Student: What are we starting from?

Tutor: A nanobody against a phosphoribulokinase/uridine kinase domain-containing protein from Trebouxiophyceae. Every structure and outcome here is a computed prediction, with no assay behind it.

Student: The target sequence is MPKHVTSSCCWSTIEALQPSFSDTTPVQAAAAAAPAGGSSPLEGASTMEDVYDLLAGRVEELLQQRGPGAPKFMVGVAGVPGSGKSSLAKAVVELLNQRGTPAVNVPMDGFHFFRRQLDQMPDPQLAHARRGAEWTFDARAYHACLADIKHTGQGAAPSFDHGVGDPRPGDIAVEAHHAVVVSEGNYLLLAAEPWWRLRQLFDDTWFIDCQLDVAMQRVFERQTGNGVAAEVSRWRIAANDRPNAEQVETTRGRAALVVPTLLLS

The starting nanobody, numbered sequentially along its chain, is QVQLVESGGGLVQPGGSLRLSCAASGFILSYYWSYWVRQAPGKGPEWLSHMGVSEDDKKYTDSVKGRFTISRDNAKNTLYLQMNSLKPDDTAVYYCVADIDPLTDLFYWGQGTQVTVSS

Computed backbone of the complex, before any changes:
């Protein structure tokens, strides 16, 4: 049987990624990716709404520096789970659209492997237990989707269906008139294969700076608010959520802009 | 009120059997992926078995494969774990999990039921 493309192509990719873990950023990446110190174009923001407004303005300014016929402007938004990436991405897209800059949101979440794909990994129980870890996402499909959108000017991306708990293929239309794509995800700035390829697609990259312990407290409150016993929530966080967040936090220095989270004022 | 309630745990001798039950209320269990997870003393959690929306979508970790069987009774809205050929290493608290939306941590978890396997 030839290896002509069927669903089995994703199958081999999944097996190759499970338990090998992506390389963490080796020494050379840390030096090259460091942001320009503590200075932030967002200084002076009093609320998150101010932050969203300034980010939309940043996109507008950078877009104006490009000539007509330039490819879509691609923004990558990274941060740990619980940092507010989705809310920020949606708010910026909404502001851009209100201001006459057509924008669309393409979240990384639509590129989760399906749970039936996780069942095809060498250790399905581990794959289900670690869902949300970088190797439980189809990073190659994510890169291919964004690359195709950038190069052809249109496409369709999956969303994540919260009522089902798996991706919904083709749910997000990116049309020729969209000038900006904002894509958020935990792992957009990982230096390891295949995630590192995404860096070539983004014209701007943002990392939401949320203290790890604050983010993990939000996860704890969400889980216990959903009826998970406190002890169970703590070992779930220790076994999955915190290791994922620690990996993401190592990528903070690779972003073009570090975005503060304004807790109280 | 959404909840999962495990029952059927207890003390059993090695080689014995137990059947764990997980009664769901406030939602339809068969719409979601369901899991059995255990935590032995001093160890991290172990995801043992799960069932997808289709009852044919069953998987087991290697340590229980051939000894444990997951099943669901949709009319009773109940998940089961039949545990045969029990070993002392199976001593743990066993949790039932329904996975609604992992991105928002909308998991329903039971309080757990203790299984102790000793002579």
């Amino acid at each position: 049987m030839p290896k002509h493309v069927t669903s089995s192509c994703c199958w081999s990719t999944i097996e190759a990624l499970q338990p090998s873990f992506s390389d963490t950023t080796p020494v050379q990446a840390a030096a090259a990716a460091a942001p320009a110190g503590g200075s932030s174009p967002l200084e002076g923001a009093s609320t998150m709404e101010d932050v969203y407004d300034l980010l939309a303005g940043r996109v507008e300014e950078l877009l104006q520096q490009r000539g007509p016929g330039a490819p879509k402007f691609m923004v990558g938004v990274a941060g740990v789970p619980g940092s507010g990436k989705s809310s920020l991405a949606k708010a910026v897209v909404e502001l851009l659209n209100q201001r006459g800059t057509p924008a669309v949101n393409v979240p990384m979440d639509g590129f989760h492997f399906f749970r039936r794909q996780l069942d095809q990994m060498p250790d399905p129980q581990l794959a289900h237990a670690r869902r949300g870890a970088e190797w439980t996402f189809d990073a190659r499909a994510y890169h291919a989707c964004l690359a195709d959108i950038k190069h052809t000017g249109q496409g369709a991306a999956p969303s994540f269906d919260h009522g089902v708990g798996d991706p919904r293929p083709g749910d997000i239309a990116v049309e020729a008139h969209h000038a900006v794509v904002v894509s958020e995800g935990n792992y957009l700035l990982l230096a390891a294969e295949p995630w590192w390829r995404l860096r070539q697609l983004f014209d701007d990259t943002w990392f939401i700076d949320c203290q790890l312990d604050v983010a993990m407290q939000r996860v704890f409150e969400r889980q216990t608010g959903n009826g998970v016993a406190a002890e169970v929530s703590r070992w779930r966080i220790a076994a999955n959520d915190r290791p994922n967040a620690e990996q993401v936090e190592t990528t903070r220095g690779r972003a073009a802009l570090v975005v503060p989270t304004l807790l109280l004022s | 009120q959404v909840q999962l309630v495990e029952s059927g745990g207890g003390l059993v001798q090695p080689g014995g059997s137990l059947r764990l039950s997980c009664a769901a209320s406030g939602f339809i269990l068969s719409y979601y992926w369901s899991y059995w997870v255990r935590q032995a003393p001093g160890k991290g959690p172990e995801w043992l078995s799960h069932m997808g929306v289709s009852e044919d979508d069953k998987k087991y970790t290697d340590s229980v494969k051939g000894r444990f069987t997951i099943s669901r009774d949709n009319a009773k809205n109940t998940l089961y774990l039949q545990m045969n050929s029990l070993k002392p290493d199976d001593t743990a608290v066993y949790y039932c999990v329904a996975d609604i939306d992992p991105l928002t941590d909308l998991f329903y978890w039971g309080q757990g039921t203790q299984v102790t396997v000793s002579s």

How does it sit?

Tutor: The binder's CDR1 and CDR2 meet the target's helical stretch from R115 to H128. CDR3 reaches the target's R131, F160, H162 and R222, while the binder's framework residues V37, Q39, P45, Y95 and W109 surround the target's W235.

Student: Does the F107L design hold on to the target more tightly?

Tutor: Seemingly not; its predicted grip loosens sharply. In CDR3, F107 rests against the target's R236, and with leucine no reliable pose emerges. An aromatic face suits arginine's flat, charged end, which may be what leucine lacks.

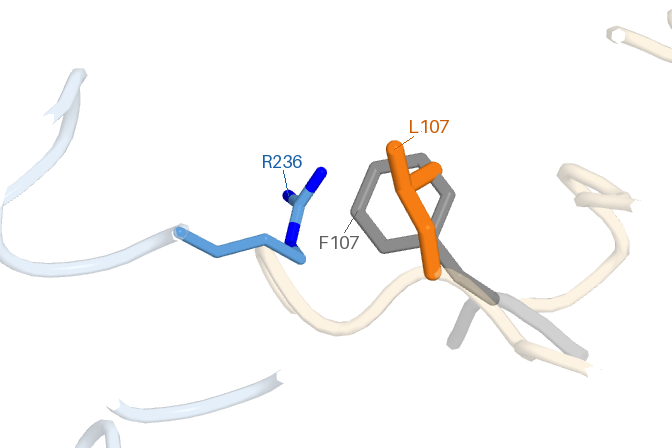
F107L overlaid on the parent pose by the target's R236, with the old side chain gray, the new one orange and target residues blue. Dashes in these pictures mark polar contacts in a single prediction; the text follows the consensus of the predictions, so the two can differ.

Student: What's the likely effect of H50K with D57F?

Tutor: Likely a large loss in binding. In CDR2, H50 hydrogen-bonds to the target's D119, Q125 and H128, and D57 forms a salt bridge with its R116. The design has no convincing pose. Both mutations disturb polar pairings, so either could be responsible.

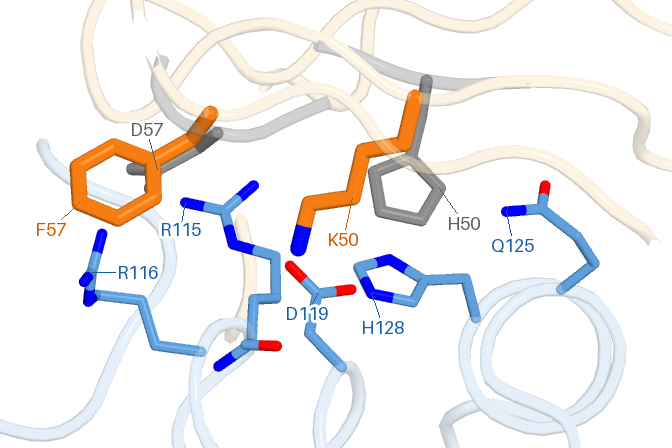
H50K and D57F overlaid on the parent pose, near the target's R116, D119, Q125 and H128.

Student: Quick sanity check on D99E with L103V: gain, loss, or wash?

Tutor: A predicted gain, and this becomes the parent sequence, meaning the best so far. In CDR3, D99 pairs with the target's R115, whereas the longer E99 reaches both R115 and R131. The smaller V103 gives up the target's H112 but keeps D109, F160 and H162. The added salt bridge is a plausible cause, though the mutations aren't separated.

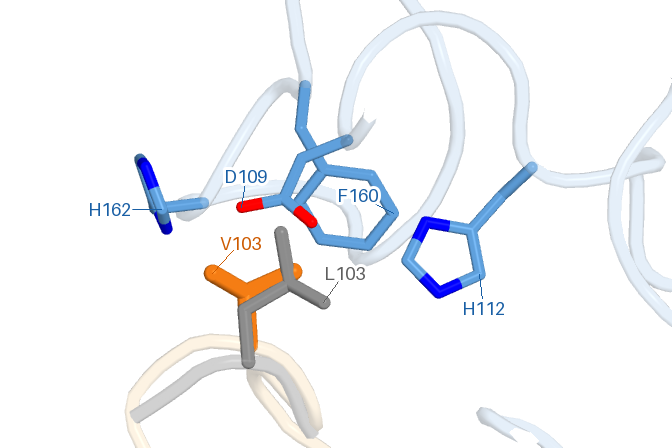
L103V among the target's D109, H112, F160 and H162.

Student: Is P102W predicted to improve on the parent sequence?

Tutor: No, it's a big step backward. P102 in CDR3 nestles against the target's R131 and F160, and tryptophan leaves the binder without a dependable pose. Its double ring may be too bulky there.

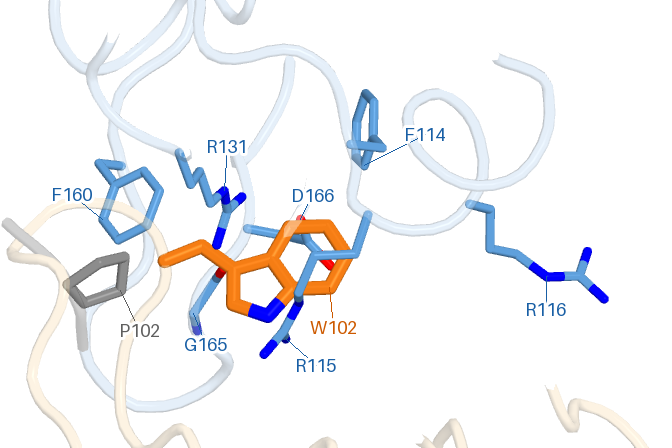
P102W overlaid on the parent pose, near the target's R115, R131 and F160.

Student: Can I order Y35H with E99D without worrying about losing binding?

Tutor: No, binding likely drops. Y35 in CDR1 lies against the target's H128 and hydrogen-bonds to it, while E99 bridges R115 and R131. The design shifts to another pose, with H35 on the target's V232 and D99 paired with its R236. Both side chains are shorter, perhaps too short together to hold the original placement.

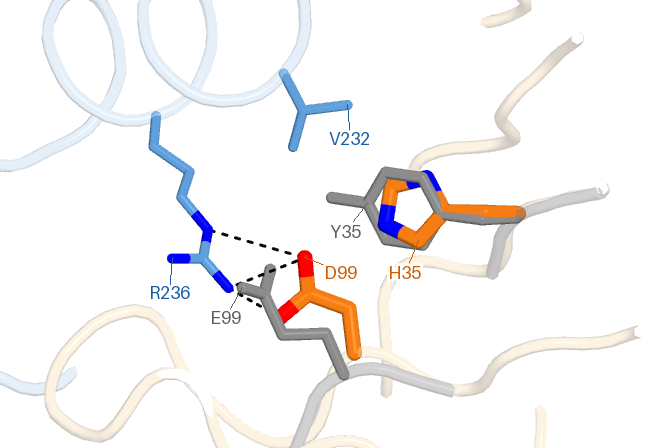
E99D and Y35H near the target's V232 and R236, with the old binder overlaid on the new pose.

Student: Is binding better after Y108Q, or not?

Tutor: Not. It's predicted to be much worse. Y108 in CDR3 only grazes the target's N226; Q108 has no lasting contact, and the pose changes. So faint a contact hardly explains the loss. The ring might support the binder's own loop.

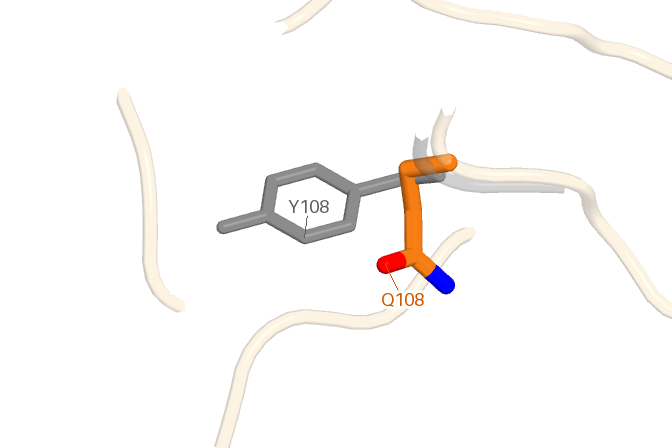
Y108Q with the old binder overlaid on the new pose and no target residue close enough to draw.

Student: Does Y32K grip the target more tightly?

Tutor: Seemingly yes, a predicted gain that carries into the parent sequence. Tyrosine and lysine at this CDR1 position both just brush the target's G163. Elsewhere, P102 picks up the target's H112, but D57 stops packing on R116 and E99 loses both salt bridges. These contacts don't account for the improvement.

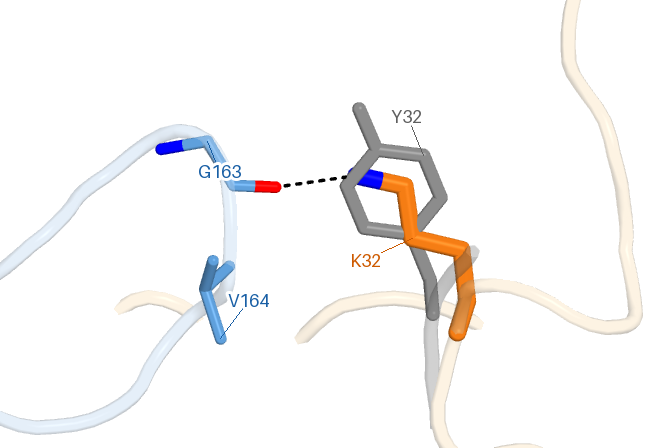
Y32K beside the target's G163 and V164.

Student: What's the likely effect of H50D?

Tutor: Likely a steep loss in binding, with no trustworthy pose. Histidine's hydrogen bonds to the target's D119, Q125 and H128 are probably hard to reproduce, and aspartate would also put a negative charge near D119.

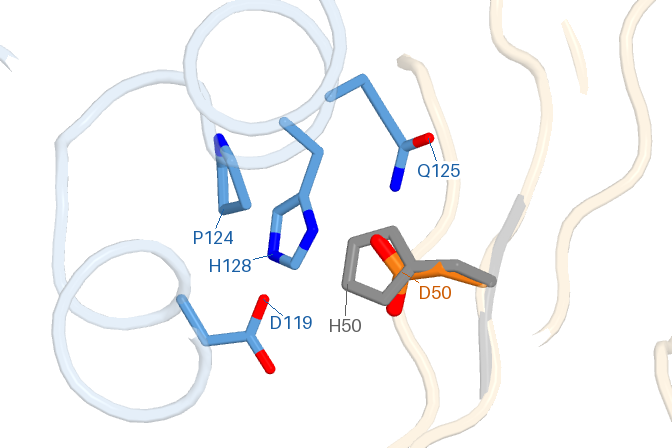
H50D overlaid on the parent pose, near the target's D119, P124, Q125 and H128.

Student: Y35S with V103L: gain, loss, or wash?

Tutor: A heavy predicted loss. In the parent sequence, Y35 holds the target's H128, and V103 touches its D109, F160 and H162; this design finds no clear pose. The starting design accommodates L103, so suspicion falls on the short serine, although it isn't tested alone.

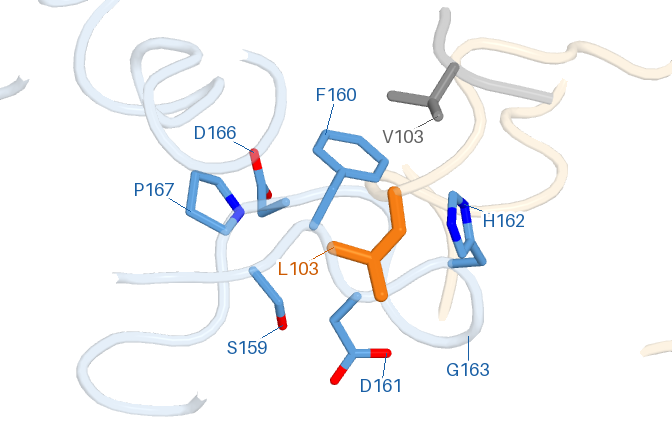
V103L overlaid on the parent pose, near the target's F160, D161 and H162.

Student: Would D101V with V103I be an improvement on the parent sequence?

Tutor: No, the prediction is far worse, with no settled pose. D101 in CDR3 hydrogen-bonds to the target's H162, which valine's side chain cannot do. Isoleucine adds bulk where V103 meets D109, F160 and H162. Either mutation could matter.

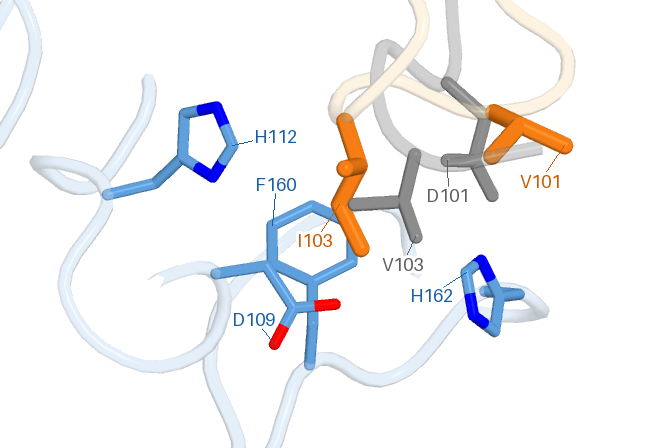
V103I and D101V near the target's D109, H112, F160 and H162.

Student: Can I order H50D with D105I and expect to keep binding?

Tutor: No, binding likely falls a long way, and the pose is unresolved. Besides replacing H50, this removes the salt bridge between D105 in CDR3 and the target's R222. H50D alone already causes a large predicted loss, so we learn little about isoleucine.

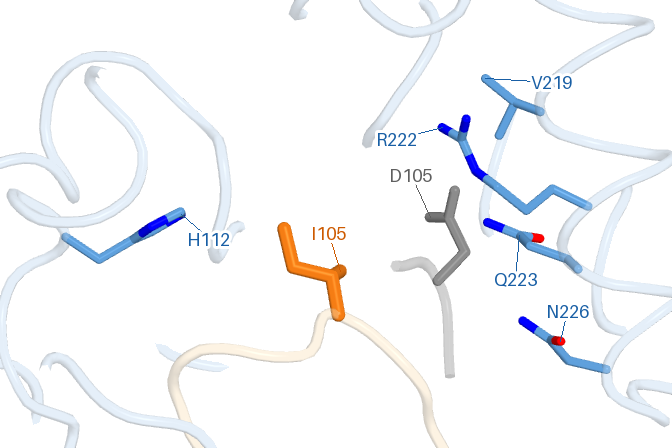
D105I overlaid on the parent pose, near the target's R222, Q223 and N226.

Student: Is binding better after H50W with P102V?

Tutor: No, it's expected to be much worse. The binder sits differently: W50 lies on the target's E231 and V232, away from histidine's partners. Of proline's contacts with the target's H112, R131 and F160, V102 keeps only R131. Losing H50 again is a plausible cause, but valine's share is unknown.

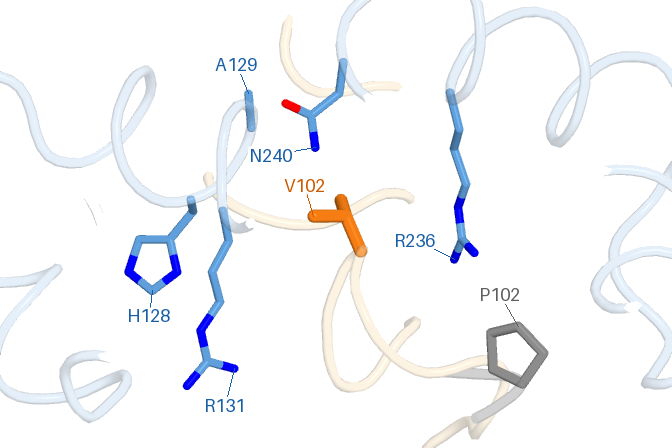
P102V near the target's H128, R131 and R236, with the old binder overlaid on the new pose.

Student: Does K32H with P102I hold the target more tightly?

Tutor: Seemingly yes, by a wide predicted margin, and both mutations join the parent sequence. H32, like lysine, only skims the target's G163. I102 keeps proline's partners, H112, R131 and F160. Meanwhile, E99 regains its salt bridges to R115 and R131, and D57 packs on R116 again. Isoleucine may fill its niche better, or removing lysine's charge may free E99; neither mutation can claim the credit alone.

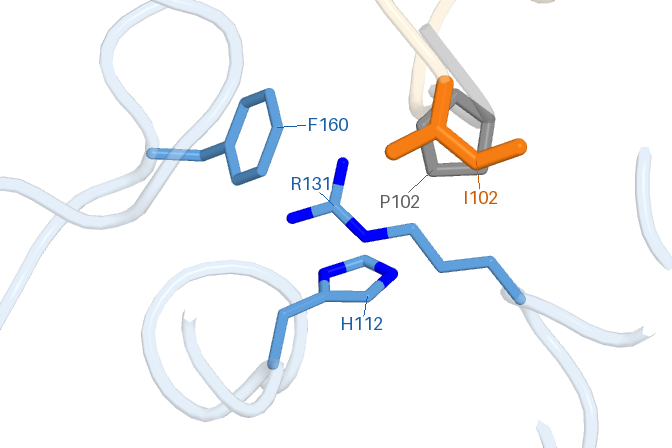
P102I against the target's H112, R131 and F160.

Student: What's the likely effect of I102Y?

Tutor: Likely a major loss in binding. Isoleucine fits against the target's H112, R131 and F160, but tyrosine yields no credible pose. As with tryptophan, crowding is a reasonable guess.

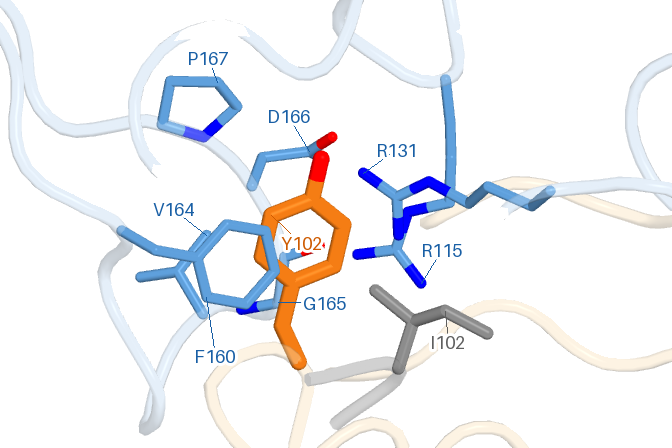
I102Y overlaid on the parent pose, near the target's R115, R131 and F160.

Student: And I102F: gain, loss, or wash?

Tutor: A large predicted loss. F102 still touches the target's H112, R131 and F160, but the binder's W33 loses contact with D119, and V103 with D109. The ring may fit only by nudging the rest of the interface aside.

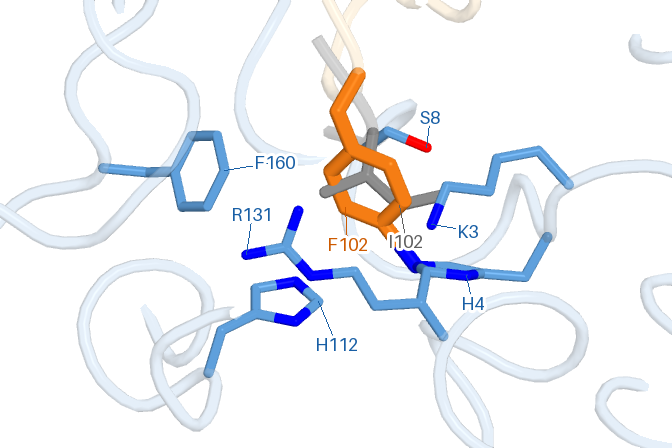
I102F among the target's H112, R131 and F160.

Student: Is D105G predicted to improve on the parent sequence?

Tutor: No, it's a long step backward, without a well-defined pose. D105 lies against the target's R222 and Q223 and hydrogen-bonds to Q223, despite the like-charged D241 nearby. Glycine removes that charge but also those side-chain contacts, which appear to matter more, and it may loosen the loop.

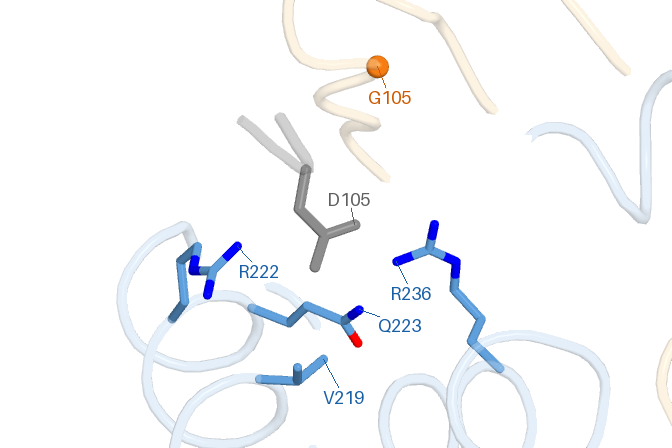
D105G overlaid on the parent pose, near the target's V219, R222 and Q223.

Student: Which design comes out best overall?

Tutor: The one carrying Y32H, D99E, P102I and L103V. It is predicted to bind far better than the start, with a confidently modelled interface.

Its sequence is QVQLVESGGGLVQPGGSLRLSCAASGFILSYHWSYWVRQAPGKGPEWLSHMGVSEDDKKYTDSVKGRFTISRDNAKNTLYLQMNSLKPDDTAVYYCVAEIDIVTDLFYWGQGTQVTVSS

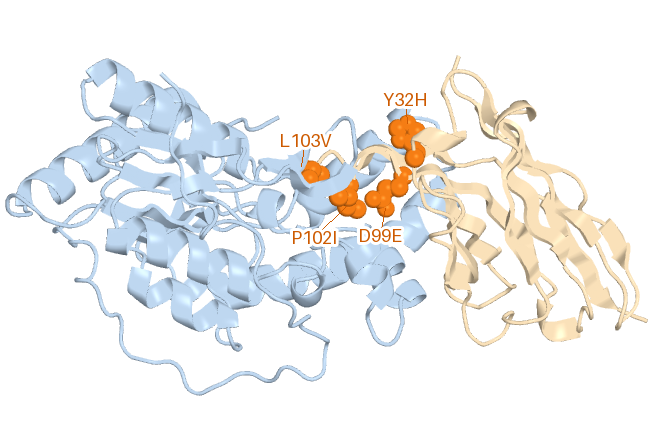
The final complex, with the target pale blue, the binder pale orange and side chains that differ from the start as orange spheres.

Student: So what does this target want from a binder?

Tutor: The predictions favor a compact aliphatic pair, I102 and V103, against the target's F160 and its neighbors. They favor acids at binder positions 57, 99, 101 and 105, facing the target's R116, R115 and R131, H162, and R222 and Q223, respectively, though only 105 is changed alone. H50 and Y35 supply hydrogen bonds around the target's H128, F107 offers a ring to R236, and the unvaried framework cradles W235. The best design has histidine at 32, for reasons the contacts leave open. On these predictions, avoid aromatics at 102, replacing H50, stripping the side chain from 105, and giving up the rings at 107 or 108.